# Side-chain requirements for a minibinder against a bacterial glutathione peroxidase

A surface that mixes exposed hydrophobic side chains with charged groups poses a double problem: a binder must cover the former without stranding the latter away from water or a partner. The site considered here, on a Pseudomonadota protein annotated as glutathione peroxidase, presents such a mixture across its strands and loops.

Target sequence: MTDTIPDRLSASPDSPYYNEELLSRGIGVRFKGEERTTVEEYCISEGWVRLAVGKTLDRRGRPMTIKVTGPVEVWIKDSEEDA

Starting minibinder, 71 residues: SNPGEDAAKIAYIRSILAEMEEIRPLFLEFLEKQGVDAKGLSKDDLVRLMAKNKSAFFDYLYDYNDAQDRS

Predicted complex (target, then binder):
């Protein structure tokens, strides 16, 4: 029984790395040893995340982000809220 | 200025800086390019400056992100 974590995943529906099924299960991200809840995209092999800048949208209507490099860990939370 | 509007903008900027320390070096770089000496600025100073320069700083971030995507 395996849950495969993709190397790269984006929360933006316009991204080719978007995966609604995985995102709906809840994705935990730890960056440089700290869990971050504002991650819009990650890449484990390249070692970076895109962090959302508050709720600001850029000129194209996408979340404003900054790309920062560092160790990335990811897990699936499986939205464990049970009734 | 409008105290209610300024307070909301300040609270928003403060939350960004509290949640995302990674934005601080980018804002300091932005200030340096504007000719502002940012050395020794307090957290409150950074919040006020970012709120004052919000539109220009976010344009800078857009260009930063665009450059990152192209390299």
């Amino acid at each position: 029984m395996t849950d495969t974590i993709p190397d790269r995943l984006s929360a933006s529906p316009d991204s080719p790395y978007y995966n609604e099924e995985l995102l709906s299960r809840g994705i935990g991200v730890r960056f440089k040893g700290e869990e971050r809840t504002t991650v819009e995209e990650y890449c484990i092999s390249e070692g970076w995340v895109r962090l959302a800048v508050g709720k600001t949208l850029d000129r194209r209507g996408r979340p404003m982000t900054i790309k920062v490099t560092g160790p990335v860990e990811v897990w699936i939370k499986d939205s464990e809220e049970d009734a | 200025s409008n105290p209610g509007e300024d307070a909301a903008k300040i609270a928003y900027i403060r939350s960004i800086l509290a949640e995302m320390e990674e934005i601080r070096p980018l804002f300091l770089e932005f200030l340096e390019k504007q000719g502002v000496d940012a050395k020794g600025l307090s957290k409150d100073d950074l919040v006020r400056l970012m709120a004052k320069n919000k539109s220009a700083f976010f344009d800078y971030l857009y260009d930063y992100n665009d450059a990152q995507d192209r390299s």

All structures and outcomes are computed, and none is measured by experiment. Each trial edits the parent sequence, the best design up to that point. Residues belong to the binder unless assigned to the target.

## Trial 1: Y12→E, I16→L, E19→N, K43→L

The modeled complex suggests that these edits leave binding essentially unchanged, so the parent sequence stays. In helix 1, E12 keeps only tyrosine's hydrogen bond to the target's K55 backbone, L16 covers target V53 and G54 as isoleucine does, and N19 loses a backbone hydrogen bond to target R36. Position 43 lies outside the interface. New packing by I23 and F58 may offset the losses.

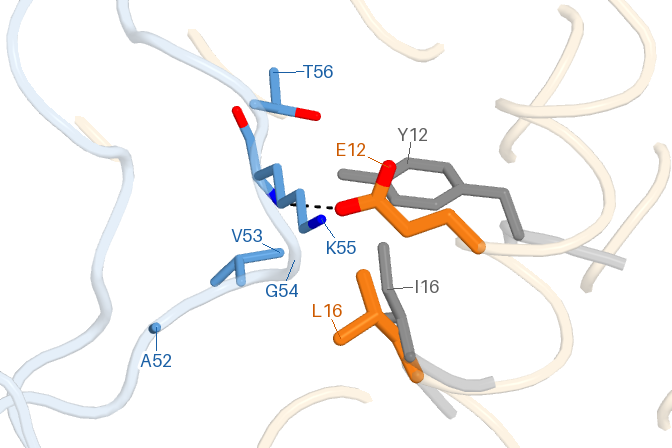
Y12→E and I16→L beside target V53, G54, K55 and T56, with old side chains gray, new ones orange and target residues blue. Throughout, dashed lines are the polar contacts of just the one model drawn; the text follows the consensus of the predictions, so the two can differ.

## Trial 2: A11→R, I23→L, Q68→M

Put simply, this variant is predicted to stick about as well as the parent sequence, which is retained. L23 in helix 2 adds target I66 to its contact with V53, and M68 in helix 4 reaches target K67. However, I16 leaves target V53, and R11 finds no partner.

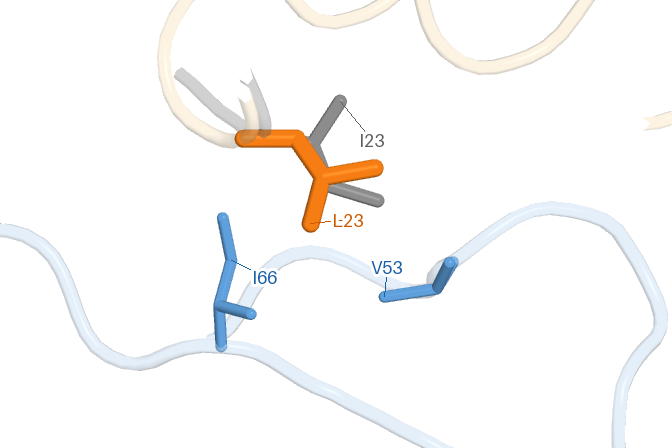
I23→L beside target V53 and I66.

## Trial 3: I16→M, E22→K, Y64→R

In silico, affinity declines sharply, and no reliable pose emerges. In the parent sequence, the loop residue E22 forms a salt bridge with target R36 and rests on L51 and V68, so lysine plausibly turns attraction into repulsion. I16's packing and Y64's hydrogen bond to the target's K67 backbone are also at stake.

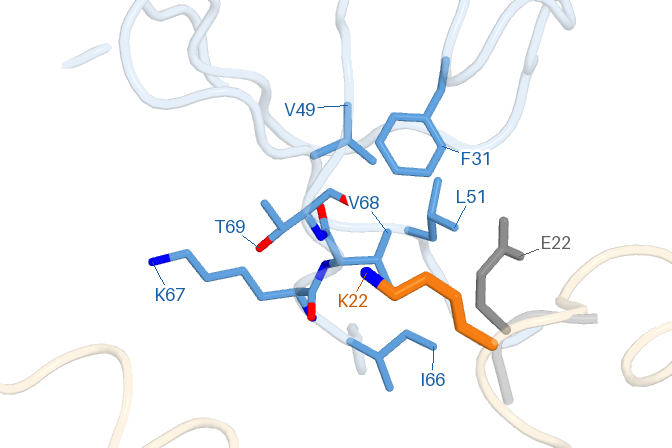
E22→K overlaid on the parent pose, near target L51, I66 and V68.

## Trial 4: E22→M, I23→L, F58→Y, Y62→D

This variant gives a large predicted loss of affinity, with its placement unresolved. Methionine cannot pair with target R36. In helix 4, F58 gains a polar hydroxyl near target V53 and T56, while aspartate replaces the ring lying against target D58 and R59.

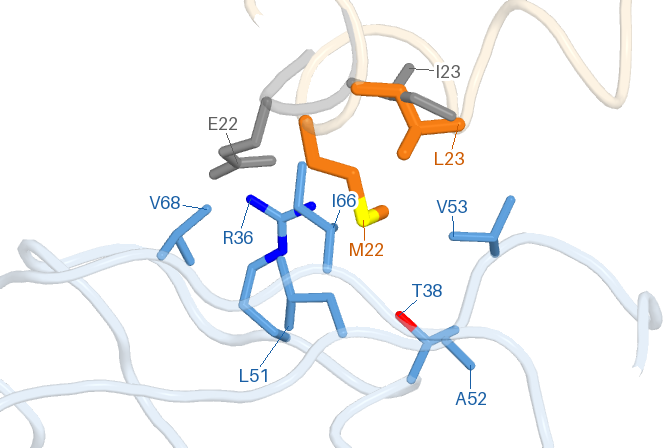
E22→M and I23→L near target R36, L51, V53 and I66.

## Trial 5: I16→R, F58→H, D69→N

If tested, this variant should fall far behind the parent sequence; it has no dependable docked structure. Two hydrophobic neighbors of target V53 become charged or polar, and D69 in helix 4 loses the charge that pairs with target R50. Any of these could be responsible.

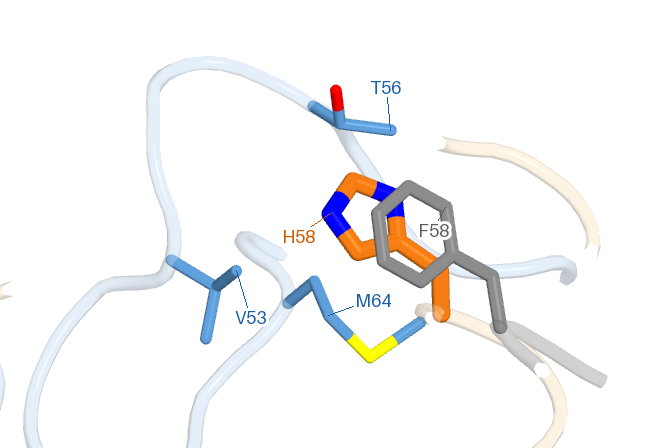
F58→H beside target V53, T56 and M64.

## Trial 6: I23→L, R24→F, N65→K

The modeled complex suggests that these edits tighten binding, and all three enter the parent sequence. N65 in helix 4 hydrogen-bonds to the target's T65 backbone; the longer lysine instead packs on target M64 and forms a salt bridge with D58, despite the like charge of nearby R50. L23 still meets target V53, and F24 makes no lasting contact. Y64 and Q68 gain contacts while helix 1 sheds some. Lysine is a plausible contributor, though it is not tested alone.

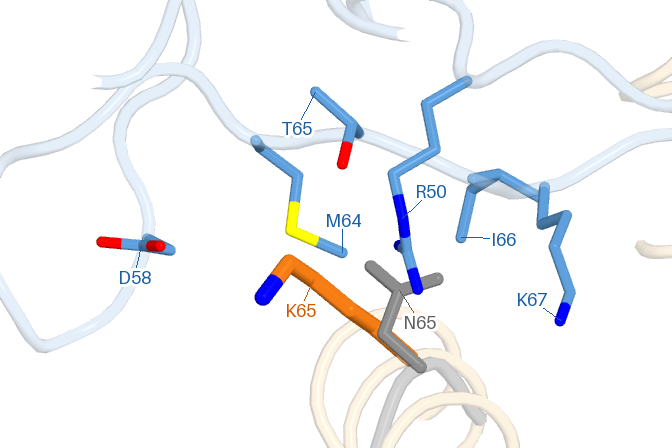
N65→K among target R50, D58, M64 and T65.

## Trial 7: M20→E, E22→M, F58→W, Y62→R

Put simply, these edits are predicted to make the binder stick far less tightly, leaving its position uncertain. Glutamate brings charge to where M20 covers target L51, V53 and I66, and the salt bridge to target R36 is removed. Tryptophan adds bulk near target V53, and R62 risks repulsion from target R59.

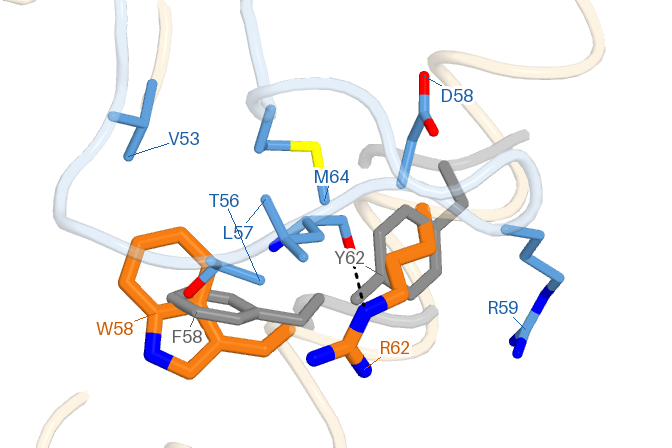
Y62→R and F58→W near target V53, T56, D58 and R59.

## Trial 8: E22→I, L23→K, Y64→F, K65→N

In silico, affinity drops steeply, with no trustworthy complex. The edits remove the charges paired with target R36 and D58, put lysine at a hydrophobic contact with target V53, and strip the hydroxyl from Y64, which lies on target I66.

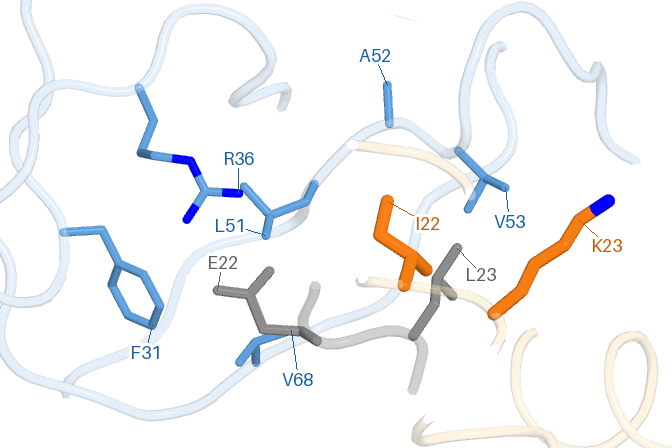
E22→I and L23→K overlaid on the parent pose, near target R36, L51 and V53.

## Trial 9: Y12→L, F58→I, L61→I

The prediction is a large affinity loss, without a settled pose. Y12 only grazes the target by now, whereas F58 covers target V53 and T56, and L61 meets target I66. Isoleucine preserves hydrophobicity, but its β-branched shape may fit these helix 4 positions less well.

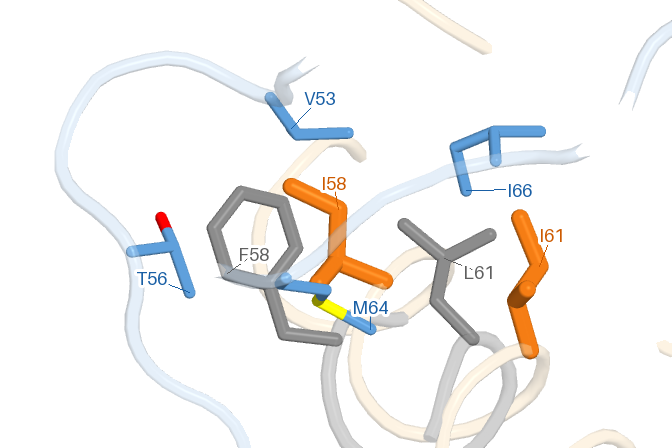
L61→I and F58→I near target V53, T56, M64 and I66.

## Trial 10: E19→H, Y64→F, Q68→M

If tested, this variant should trail the parent sequence by a wide margin; its binding mode is undetermined. Methionine lacks the amide with which Q68 can hydrogen-bond to the target's K67 backbone. E19 bonds to target R36 through its backbone, and phenylalanine could still cover target I66, so the contacts poorly explain so large a loss.

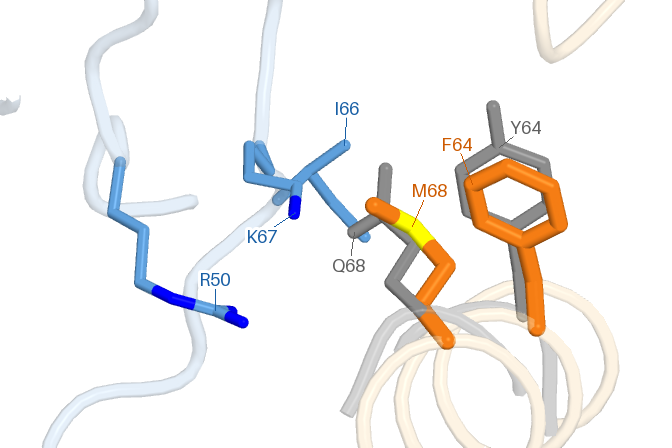
Q68→M and Y64→F overlaid on the parent pose, near target R50, I66 and K67.

## Trial 11: E22→V, D66→Q, D69→Y

Modeling suggests that these edits greatly loosen binding, and it yields no convincing arrangement. D66 has no steady partner, so the likelier cause is the simultaneous loss of the salt bridges to target R36 and R50.

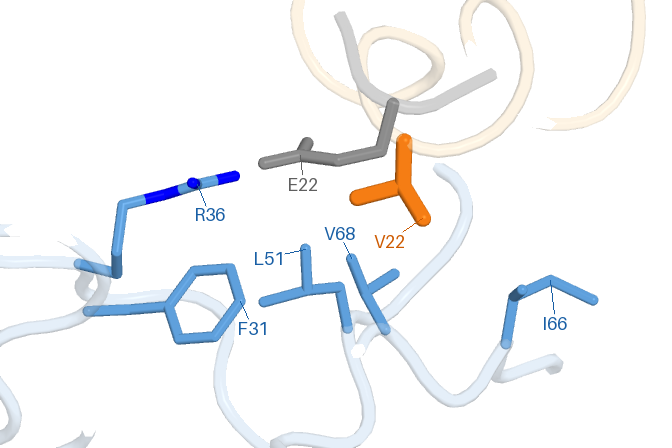
E22→V overlaid on the parent pose, near target R36, L51 and V68.

## Trial 12: I16→M, K65→E, D66→N

Put simply, this variant is predicted to stick less tightly. E65 pairs with target R50, packs on T65 and I66, and bonds to the K67 backbone, but gives up lysine's contacts with target D58 and M64. Y64 and Q68 also disengage. M16 shifts from target G54 to V53, and N66 remains unpartnered. An attractive new salt bridge apparently need not repay what is lost around it.

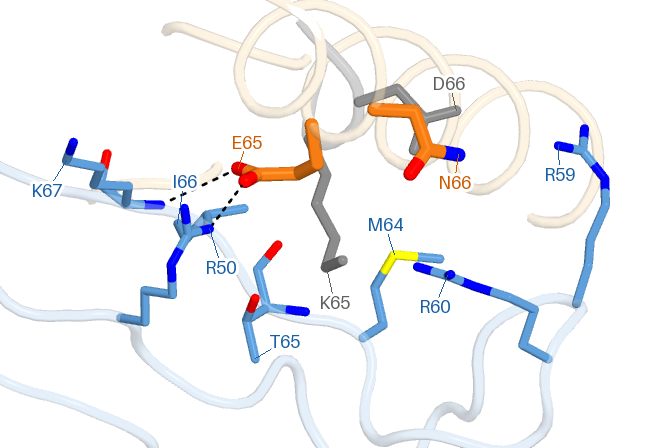
K65→E and D66→N near target R50, M64, T65, I66 and K67.

## Trial 13: E19→D, E22→D, Y62→F

In silico, affinity falls markedly, and the binder cannot be placed reliably. Both acids keep their charge but shorten, which may cost position 22 its reach to target R36 and its packing on L51. The ring against target D58, R59 and M64 loses its hydroxyl. Even conservative edits can thus fail in combination.

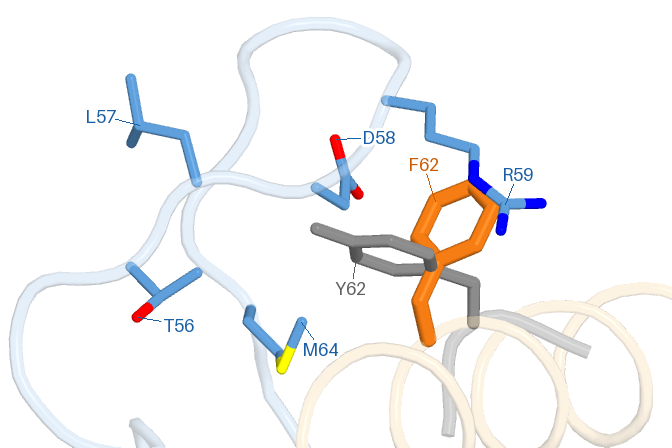
Y62→F beside target D58, R59 and M64.

## Trial 14: I16→T, K65→L, D66→T, D69→N

This combination brings a large predicted affinity loss and no credible pose. L65 and N69 cannot form the salt bridges to target D58 and R50. Threonine, a poor helix former, also replaces I16 against target G54 and the unpartnered D66.

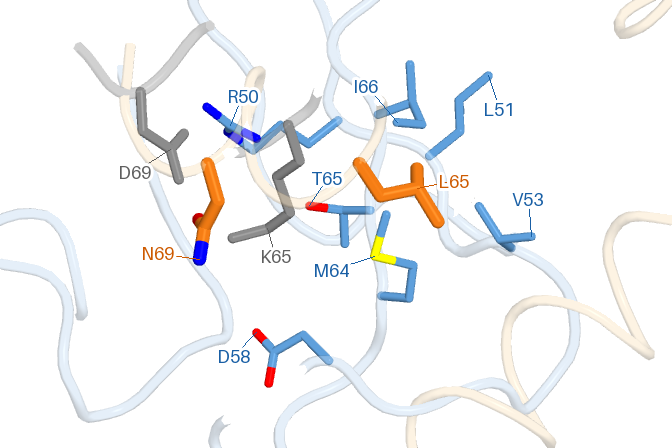
K65→L and D69→N overlaid on the parent pose, near target R50, D58 and M64.

## Trial 15: E19→H, L49→K, K54→P, Q68→M

If tested, this variant should come out ahead, and it becomes the parent sequence. The pose shifts: H19 trades the backbone bond to target R36 for packing on V53 and G54, and M68 moves from target K67 onto the hydrophobic I66. L23 gains target L51 and I66 as M20 withdraws.

K49 and P54 have no steady target contacts but may act through the fold. Since trial 10 shares H19 and M68, the contrast points to harm from Y64→F, help from these two edits, or both.

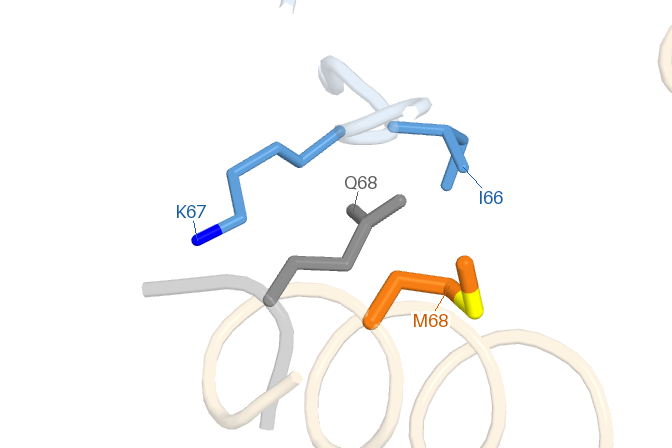
Q68→M beside target I66 and K67, with the old binder overlaid on the new pose.

## Trial 16: L26→V, Y62→S, K65→Q, S71→R

Modeling suggests that these edits loosen binding considerably, leaving no well-defined complex. Serine cannot match Y62's coverage of target D58, R59 and M64, and glutamine shortens and neutralizes K65, which packs on target D58, M64 and I66. L26 only brushes target V68, and S71 bonds to target K67 through its backbone, making these two less obvious causes.

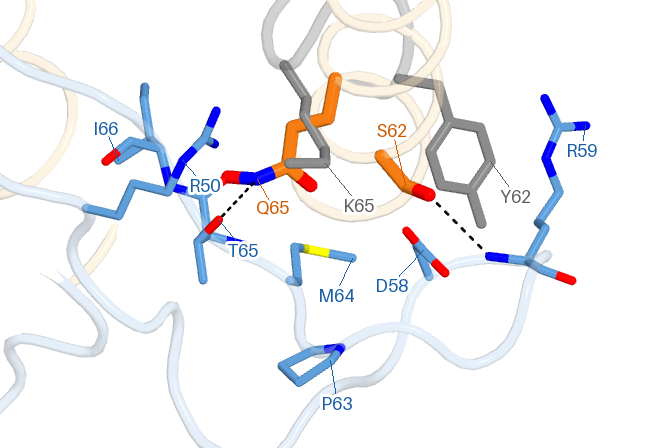
K65→Q and Y62→S near target D58, R59, M64 and I66.

## Trial 17: H19→N, L23→I, M68→Q

Put simply, this variant is predicted to stick much more weakly, with its orientation in doubt. Amides replace the groups packing on target V53, G54 and I66, and isoleucine reshapes the contact with target L51 and I66. I23 and Q68 serve in the starting design, so their suitability appears to depend on context.

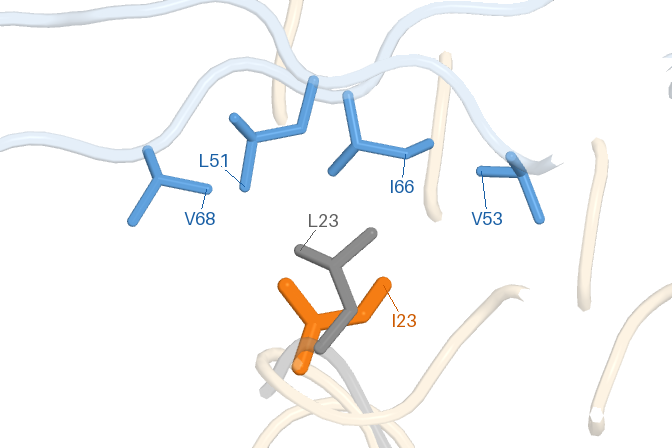
L23→I overlaid on the parent pose, near target L51, V53 and I66.

## Trial 18: M20→S, L61→A, K65→R, D69→N

In silico, affinity declines severely, and docking is inconclusive. Alanine shrinks L61's contact with target M64, and serine replaces a marginal one with target V53. R65 keeps a positive charge near target R50 just as N69 removes the counterbalancing acid, a potentially unfavorable combination.

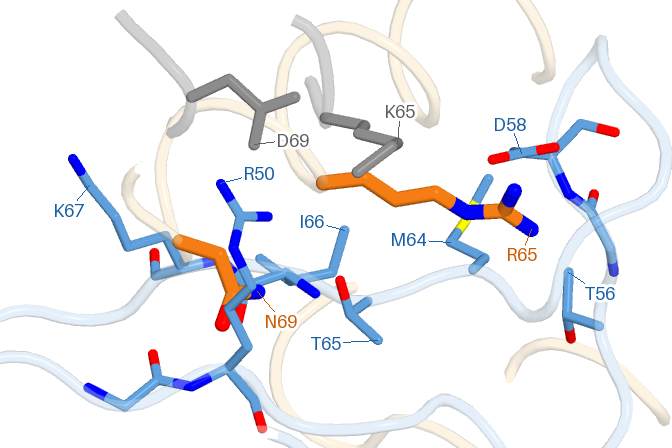
K65→R and D69→N overlaid on the parent pose, near target R50, D58 and M64.

## Trial 19: H19→F, M20→L, Y64→F, D69→F

The predicted result is a large affinity loss, with no secure pose, so the parent sequence stands. The helix 1 edits alter shapes near target V53, Y64 again loses its hydroxyl, and F69 cannot pair with target R50. Added hydrophobicity does not appear to replace these polar groups.

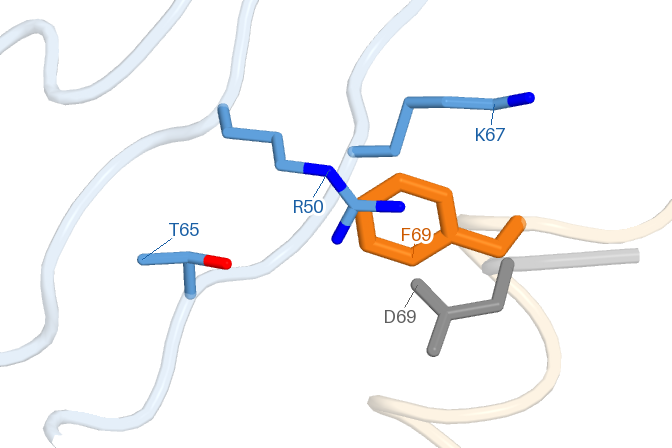
D69→F overlaid on the parent pose, near target R50, T65 and K67.

## What this target wants from a binder

The best design comes from trial 15 and carries E19→H, I23→L, R24→F, L49→K, K54→P, N65→K and Q68→M. Its interface is confidently modeled, and its predicted binding is far better than that of the starting design.

Final sequence: SNPGEDAAKIAYIRSILAHMEELFPLFLEFLEKQGVDAKGLSKDDLVRKMAKNPSAFFDYLYDYKDAMDRS

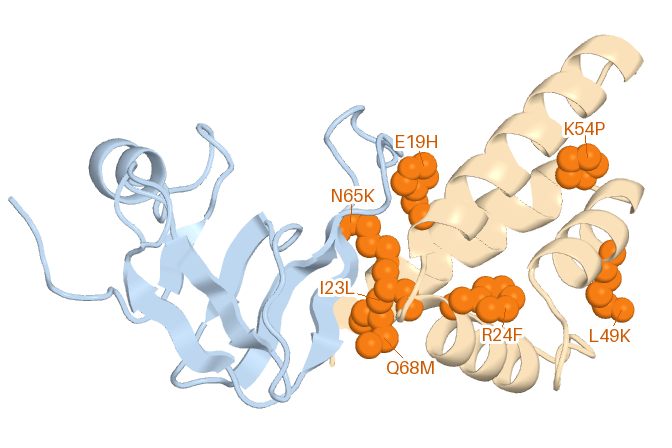
The final complex, with the target pale blue, the binder pale orange and side chains that differ from the start as orange spheres.

The predictions favor hydrophobic coverage of the target's strands: L23 on target L51 and I66, Y64 and M68 on target I66, and L61 on target M64. Along the target's loops, they favor I16 on T56, the H19 ring on V53 and G54, and the Y62 ring against D58, R59 and M64. Position 65 suits lysine, whose long chain packs on target D58, M64 and I66 and whose salt bridge from trial 6 does not persist in the final pose.

They also favor two acids, E22 for target R36 and D69 for target R50. Every variant altering either is predicted to bind far more weakly, as is every variant replacing F58, L61, Y62 or Y64, although F58 is not among the final contacts. Because edits always come in groups, these patterns do not establish individual effects. Within that limit, the predictions argue against neutralizing either acid, shortening E22, placing charge on the hydrophobic patch, or removing the hydroxyls of Y62 and Y64.